Researcher: The target is a nuclear transport factor 2 family protein from Kordia: MKQLIIILFLGFSINSFAQNQKIPHAEAVKTIDGVLTRMLQLLSVEKGETIDTESLRKLFLTNATFSVRAPDKSYPNPFETVSLDDFIASLKDSYYEQGFEEKEIGKVVNEFNGIANVFQSFKGSDSEENTQKGINSYQLVYLENRWWIANMIWTFETDTVKIPKKYLQKGK

The starting binder is a nanobody, numbered sequentially along its chain: QVQLVESGGGLVRTGGSLRLSCAASGSDVRILSVKWYRQAPGLQREWIATIFSLGFQHYASSVEGRFTGSRENEETVYLYLNNLEPEDTAVYYCEVRLRGSDETYWGQGTQVTVSS

This is the structural model for those sequences.
């Protein structure tokens, strides 16, 4: 009788529940940290999963833009900007079916009266354990009782340009 | 309506280099991403590289450090093949995703032959 009770609790605690739990949309969008946490959780997938692009789309304004600045001359273009639709389409690539993780390693938040900007330091990792660090720069707006991501610009570390320590702090 | 042409293959000695081209043509063609594959005789098609217009570039471990993608313009992407080995002998294909579309397009392939 006591062993049956223990087995039920162990089954519950062994579930991947704690490791793969994502913040629900309604809770996430109440705060800047929540929105950005959910975005990175949705971008992070295990092998055999696909990115939930429909849930991810809901974090952004429909006219949001997504830009990358080339970190050095090895990149073909110095600056590229795409729409939300094209950003989402790129995330449907089968590359992400092998497992991908992006996590925050620091954040600085500036907020005033329903607008915000964020420098978020990130580390991306793929299934072959290749890693890449950089900064996501966000503009956010508070509308309709929630936060929205209005745009993103990002770039990467190079061998000679590293993320300054001031951007490796826990978010405020 | 959209046409993809791979080119730049050929015969090269071990240790040599080639530049492959993946060129898209058609109305309002703008490349969002290019994936490169190769197929050696009697083997399954193997993914080797993905080049996103958003700056991400990913390579299979078998070619990492030897193969490098670049984007020439909105319609053309290159794959530089360096330090080629006989095991790199294959037909090379590109698969292109265009901006404003969820569909992808394939070219006919270009032969790469690496002699001892």
């Amino acid at each position: 009788m006591k062993q049956l009770i223990i087995i039920l609790f162990l089954g519950f605690s062994i579930n991947s529940f704690a490791q793969n739990q994502k913040i629900p949309h309604a809770e996430a969008v109440k705060t800047i940290d929540g929105v950005l946490t959910r975005m990175l959780q949705l971008l992070s997938v295990e092998k055999g999963e696909t990115i939930d692009t429909e849930s991810l789309r809901k974090l952004f304004l429909t006219n949001a833009t997504f830009s990358v600045r080339a970190p050095d001359k090895s990149y073909p273009n110095p600056f590229e900007t795409v729409s939300l639709d094209d950003f989402i389409a790129s995330l449907k690539d089968s590359y992400y079916e092998q497992g991908f993780e992006e996590k925050e390693i620091g954040k600085v938040v500036n907020e005033f009266n329903g607008i915000a900007n964020v420098f978020q330091s990130f580390k991306g990792s793929d299934s072959e354990e290749n890693t890449q660090k950089g900064i996501n720069s966000y503009q956010l707006v508070y509308l309709e009782n929630r936060w929205w991501i209005a745009n993103m610009i990002w770039t990467f570390e190079t061998d000679t340009v590293k993320i300054p320590k001031k951007y490796l702090q826990k978010g405020k | 309506q959209v046409q993809l042409v791979e080119s730049g293959g050929g015969l090269v000695r071990t240790g040599g280099s080639l530049r492959l081209s993946c060129a898209a043509s058609g109305s309002d063609v703008r490349i969002l991403s290019v994936k490169w594959y190769r197929q050696a005789p009697g083997l399954q098609r193997e993914w080797i590289a993905t080049i996103f217009s958003l700056g991400f570039q990913h390579y299979a471990s078998s070619v990492e450090g030897r193969f490098t993608g670049s984007r020439e313009n909105e319609e053309t992407v290159y794959l530089y093949l360096n330090n080629l080995e006989p095991e790199d002998t294959a037909v090379y294909y590109c698969e292109v995703r265009l901006r404003g579309s969820d569909e992808t397009y394939w070219g006919q392939g270009t032969q790469v032959t690496v002699s001892s």

How does it sit?

Modeller: All the structures and binding outcomes we discuss are computed, not measured. The binder's CDR2 supplies hydrophobic contacts, with Leu54 against target Val82, Phe87 and Trp154. Charged side chains add salt bridges: binder Lys35 to target Asp93, and binder Arg71 and Arg99 to target Glu80.

Researcher: What does Q57E in CDR2 do?

Modeller: It scores level with the parent sequence, our best design so far, and is not kept. Glutamine grazes target Ser74 and glutamate grazes target Gln132, so the new charge finds no partner.

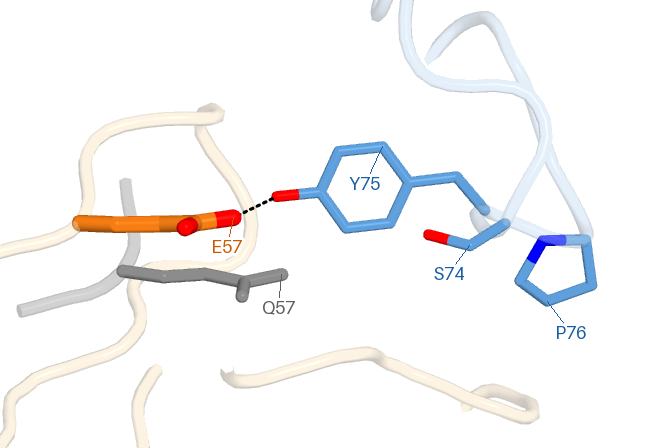
Q57E near target Ser74, Tyr75 and Pro76, with the old side chain gray, the new one orange and target residues blue. Here and below, any dashes link polar atoms that lie close in one sampled model; the discussion ignores those that don't recur across predictions.

Researcher: And L54A with G55Y, in the same loop?

Modeller: The pair is predicted to bind far worse. No reliable pose emerges. Alanine probably cannot replace leucine's hydrophobic packing, and tyrosine may crowd the space near target Val68, but their effects cannot be separated.

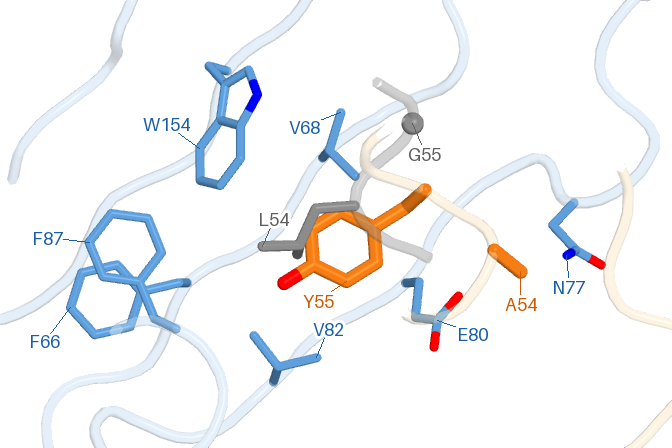
G55Y and L54A with target Val68, Val82, Phe87 and Trp154.

Researcher: What about R97G in CDR3?

Modeller: It scores below the parent sequence. The arginine rests against target Ala89. Glycine removes that side chain and may loosen the loop, though the new pose is too uncertain to tell.

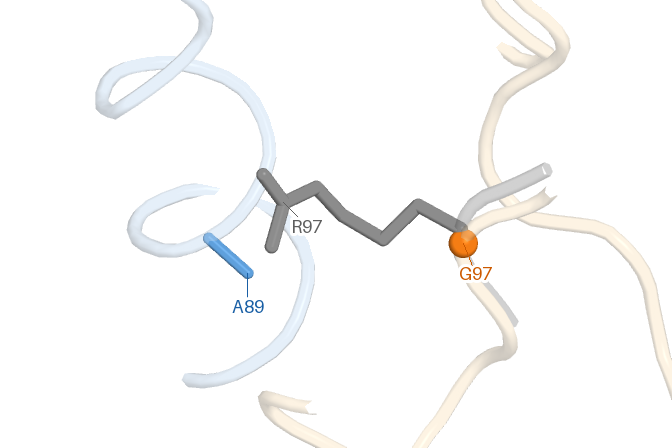
R97G beside target Ala89.

Researcher: Suppose we combine L32K, L54I and F56L.

Modeller: The predicted effect is strongly negative, and there is no dependable pose. In the parent sequence, CDR1 Leu32 lies against target Asp86, while binder Leu54 and Phe56 both touch target Trp154. Changing all three may disturb too much packing.

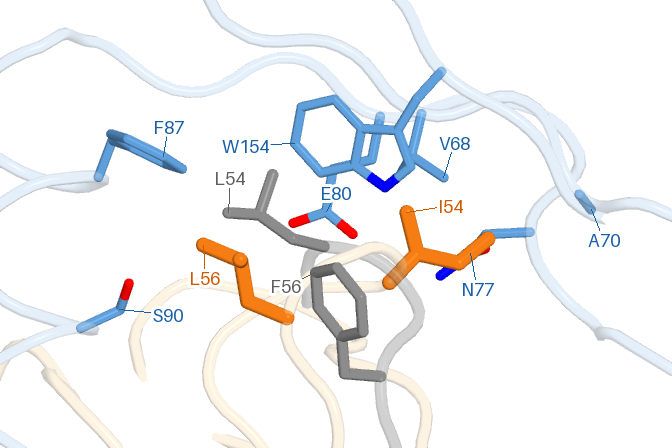
L54I and F56L with target Val68, Phe87 and Trp154.

Researcher: How does a step with L32R, Q57K and R99A fare?

Modeller: It scores far below the parent sequence. Alanine cannot keep binder Arg99's salt bridge to target Glu80, and two positive charges appear elsewhere. With the placement unresolved, the cause stays open.

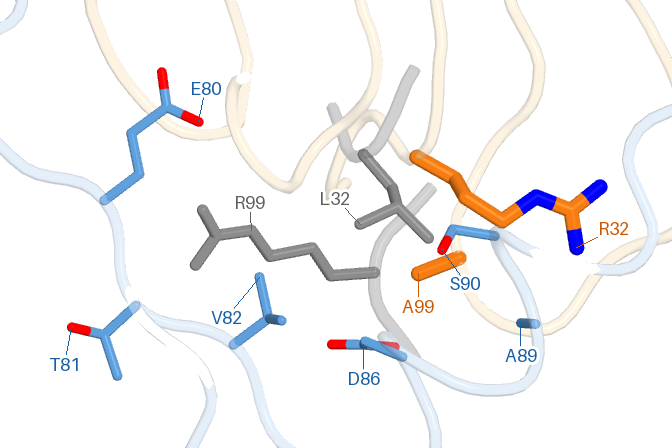
L32R and R99A near target Glu80 and Asp86.

Researcher: And D102E in CDR3?

Modeller: The predicted effect is neutral, so the starting design stays. The longer acid reaches target Lys92 to form a salt bridge, while binder Phe52 loses contact with target Ser90. An extra ion pair need not bring a net gain.

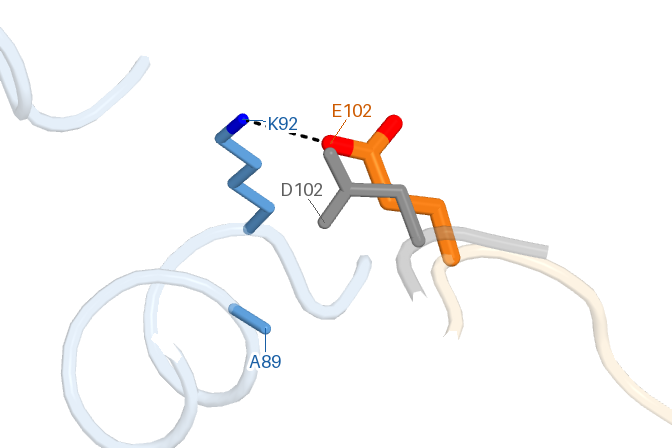
D102E with target Ala89 and Lys92.

Researcher: What happens with S33I, Q57E and R99S?

Modeller: This design is predicted to bind better and becomes the parent sequence. In CDR1, Ile33 packs against target Asp93, where serine had no steady contact. Binder Glu57 now pairs with target Lys73. Binder Ser99 hydrogen-bonds to target Asp86, giving up arginine's bridge to target Glu80, which binder Arg30 takes over. Q57E alone made no difference, so any benefit from it seems to depend on the other substitutions.

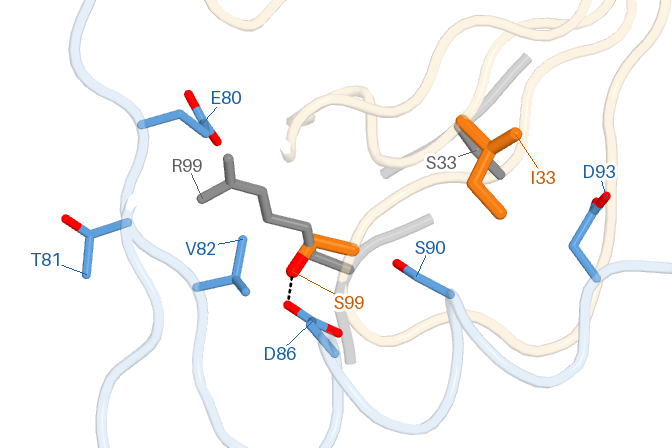
R99S and S33I with target Glu80, Asp86 and Asp93.

Researcher: From there, what do I33K, G55L and E57Q give?

Modeller: They are predicted to destabilize the complex. Binder Lys33 forms a salt bridge with target Asp93, and binder Leu55 reaches target Val82 and Trp154. However, the pose shifts: the bridge to target Lys73 goes, and binder Phe52 leaves target Asp93 and Tyr95. The new contacts apparently do not repay those losses.

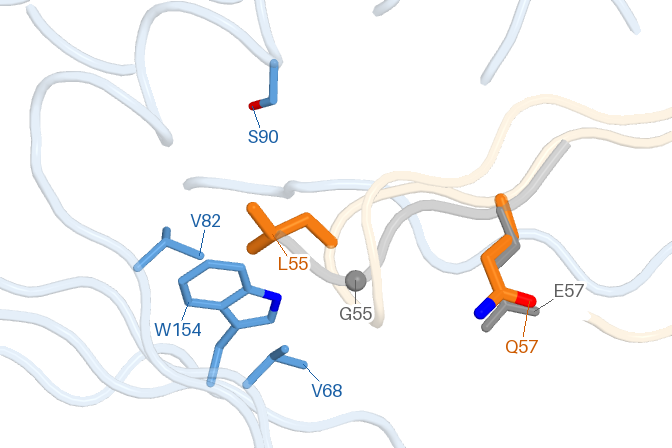
G55L and E57Q with target Val68, Val82 and Trp154, the old binder overlaid on the new pose.

Researcher: What about G55A by itself?

Modeller: It scores above the parent sequence and is carried forward. Glycine only brushes target Val68, a strand residue, whereas alanine packs against it, as binder Leu54 now does too. A methyl group seems to fill a small gap that the bulkier leucine and tyrosine may have overfilled.

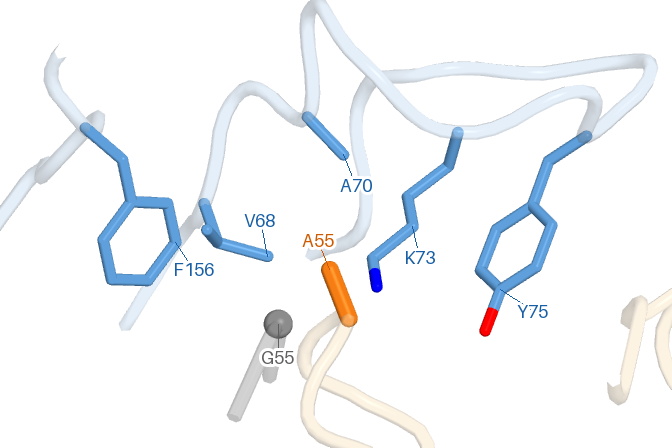
G55A with target Val68, Ala70 and Tyr75.

Researcher: And L54A by itself?

Modeller: That is predicted to bind worse. Leucine touches target Val68, Val82, Phe87 and Trp154. Alanine loses all of these and settles against target Tyr75, while binder Ala55 also leaves target Val68. This suggests that leucine anchors CDR2 in the hydrophobic patch.

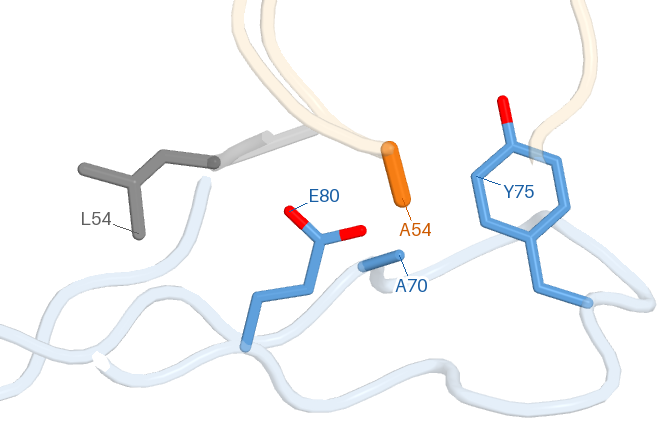
L54A with target Ala70, Tyr75 and Glu80, the old binder overlaid on the new pose.

Researcher: What comes of F56L with D102E?

Modeller: The predicted effect is positive, and both are kept. Binder position 56 in CDR2 packs against target Tyr95 before and after, and neither acid at binder position 102 has a steady partner. The contacts do not explain the gain.

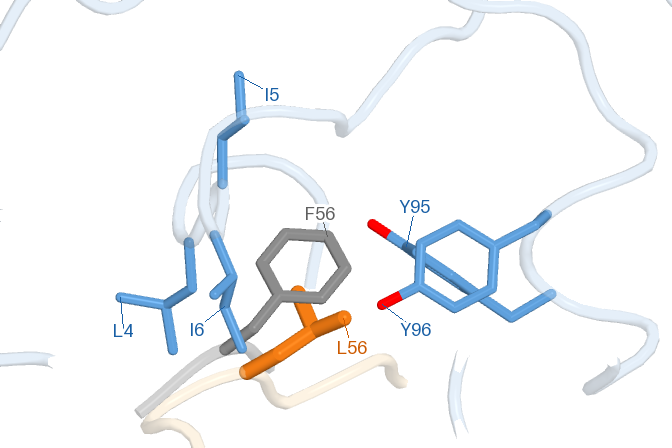
F56L near target Tyr95 and Tyr96.

Researcher: How about L54F and S99I?

Modeller: Together they are predicted to bind much worse. Binder Phe54 keeps target Val68 and Trp154 but trades Val82 and Phe87 for Ser90. Binder Ile99 touches target Asp86 but cannot donate serine's hydrogen bond. Either a poorly fitting ring or that missing bond could be responsible.

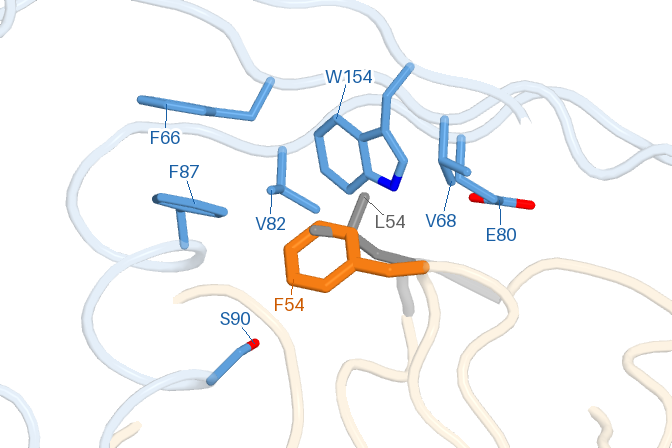
L54F with target Val68, Val82, Phe87, Ser90 and Trp154.

Researcher: And a step with L56I, S99A and E102D?

Modeller: It scores far below the parent sequence. Binder Ile56 still meets target Tyr95, and position 102 still has no steady partner. Binder Ala99 loses the hydrogen bond to target Asp86, and binder Arg30 loses one to the backbone of target Thr81. Those bonds may matter, though isoleucine's branching could also contribute.

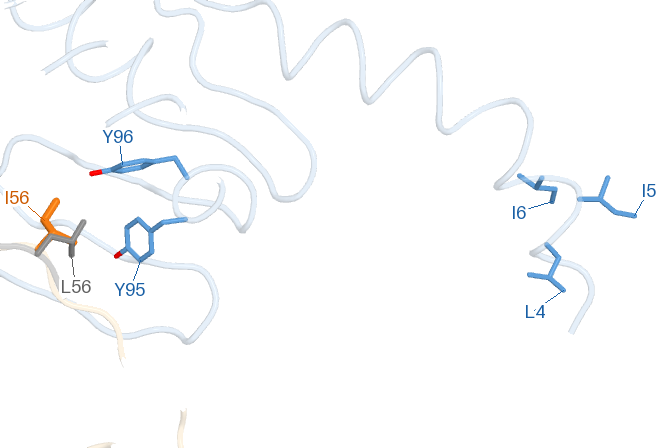
L56I near target Tyr95 and Tyr96.

Researcher: What do L56F and E57Q do?

Modeller: They are predicted to destabilize the complex greatly. Binder Phe56 lies against target Phe156 instead of Tyr95. Binder Gln57 loses glutamate's salt bridge to target Lys73 and hydrogen bond to target Tyr75. The acid plausibly helps hold CDR2 against that target loop, but both substitutions alter contacts.

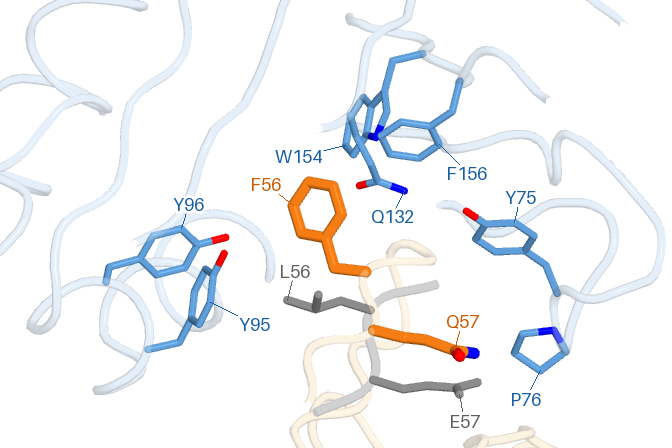
L56F and E57Q with target Tyr75, Pro76, Tyr95 and Phe156.

Researcher: What about S53A with R97L?

Modeller: The pair is predicted to stabilize the complex and forms the new parent sequence. Binder position 53 in CDR2 only skims target Glu80 and Val82 either way. Binder Leu97 has no lasting contact, where arginine by now just brushed target Ala89, and binder Gly100 loses its backbone hydrogen bond to target Asp86. Nothing in these contacts accounts for the improvement.

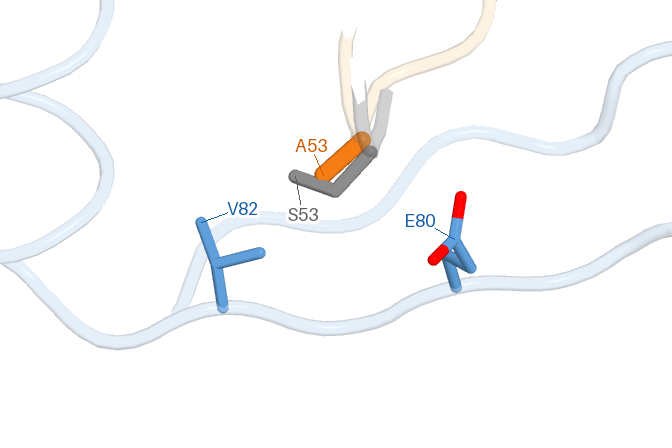
S53A beside target Glu80 and Val82.

Researcher: And K35R with L54F?

Modeller: The predicted effect is large and negative. CDR1 Arg35 preserves lysine's salt bridge to target Asp93. Binder Phe54 retains target Val82, Phe87 and Trp154 and gains Ser90, but loses Ser67 and Val68. The rigid ring may fit less well than leucine, although it is never tested alone.

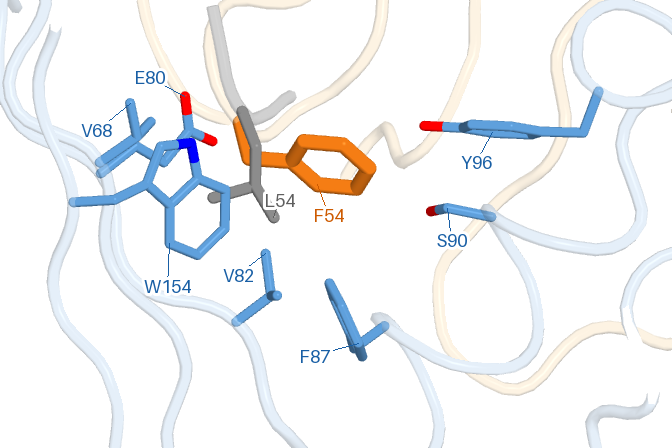
L54F with target Val68, Val82, Phe87 and Trp154.

Researcher: Which design is best overall?

Modeller: The one carrying S33I, S53A, G55A, F56L, Q57E, R97L, R99S and D102E: QVQLVESGGGLVRTGGSLRLSCAASGSDVRILIVKWYRQAPGLQREWIATIFALALEHYASSVEGRFTGSRENEETVYLYLNNLEPEDTAVYYCEVLLSGSEETYWGQGTQVTVSS

It is predicted to bind far better than the starting design, with a confidently modelled interface.

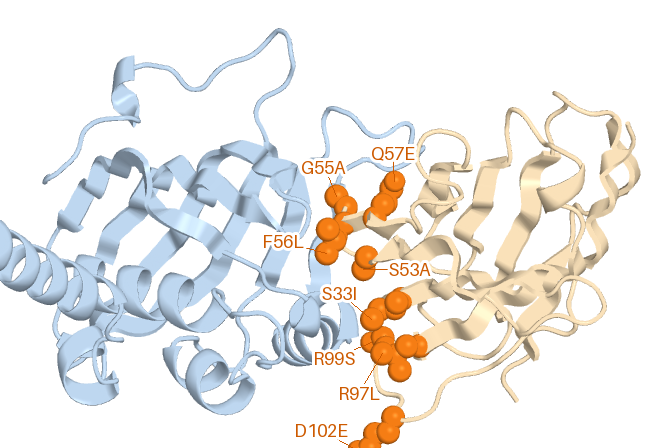
The final complex, with the target pale blue, the binder pale orange and side chains that differ from the start as orange spheres.

Researcher: So what does this target want from a binder?

Modeller: The predictions favor leucine at binder position 54, nestled among target Val68, Val82, Phe87 and Trp154, with a small alanine beside it at 55. Those two have support from single substitutions. Nearby, binder Phe52, Leu56 and His58 pack against target Tyr95, and binder Leu32 and Ile33 against target Asp86 and Asp93.

Around that packing, they favor matched polar partners, though the evidence is less direct: an acid at binder 57 for target Lys73, a small hydrogen-bond donor at binder 99 for target Asp86, and positive side chains at binder 35 and 71 for target Asp93 and Glu80.

They disfavor shrinking binder Leu54 and, in the combinations tried, an aromatic ring there, bulk at 55, or giving up the polar contacts at 57 and 99 once formed. A new salt bridge is no guarantee of better predicted binding, especially when existing packing is lost.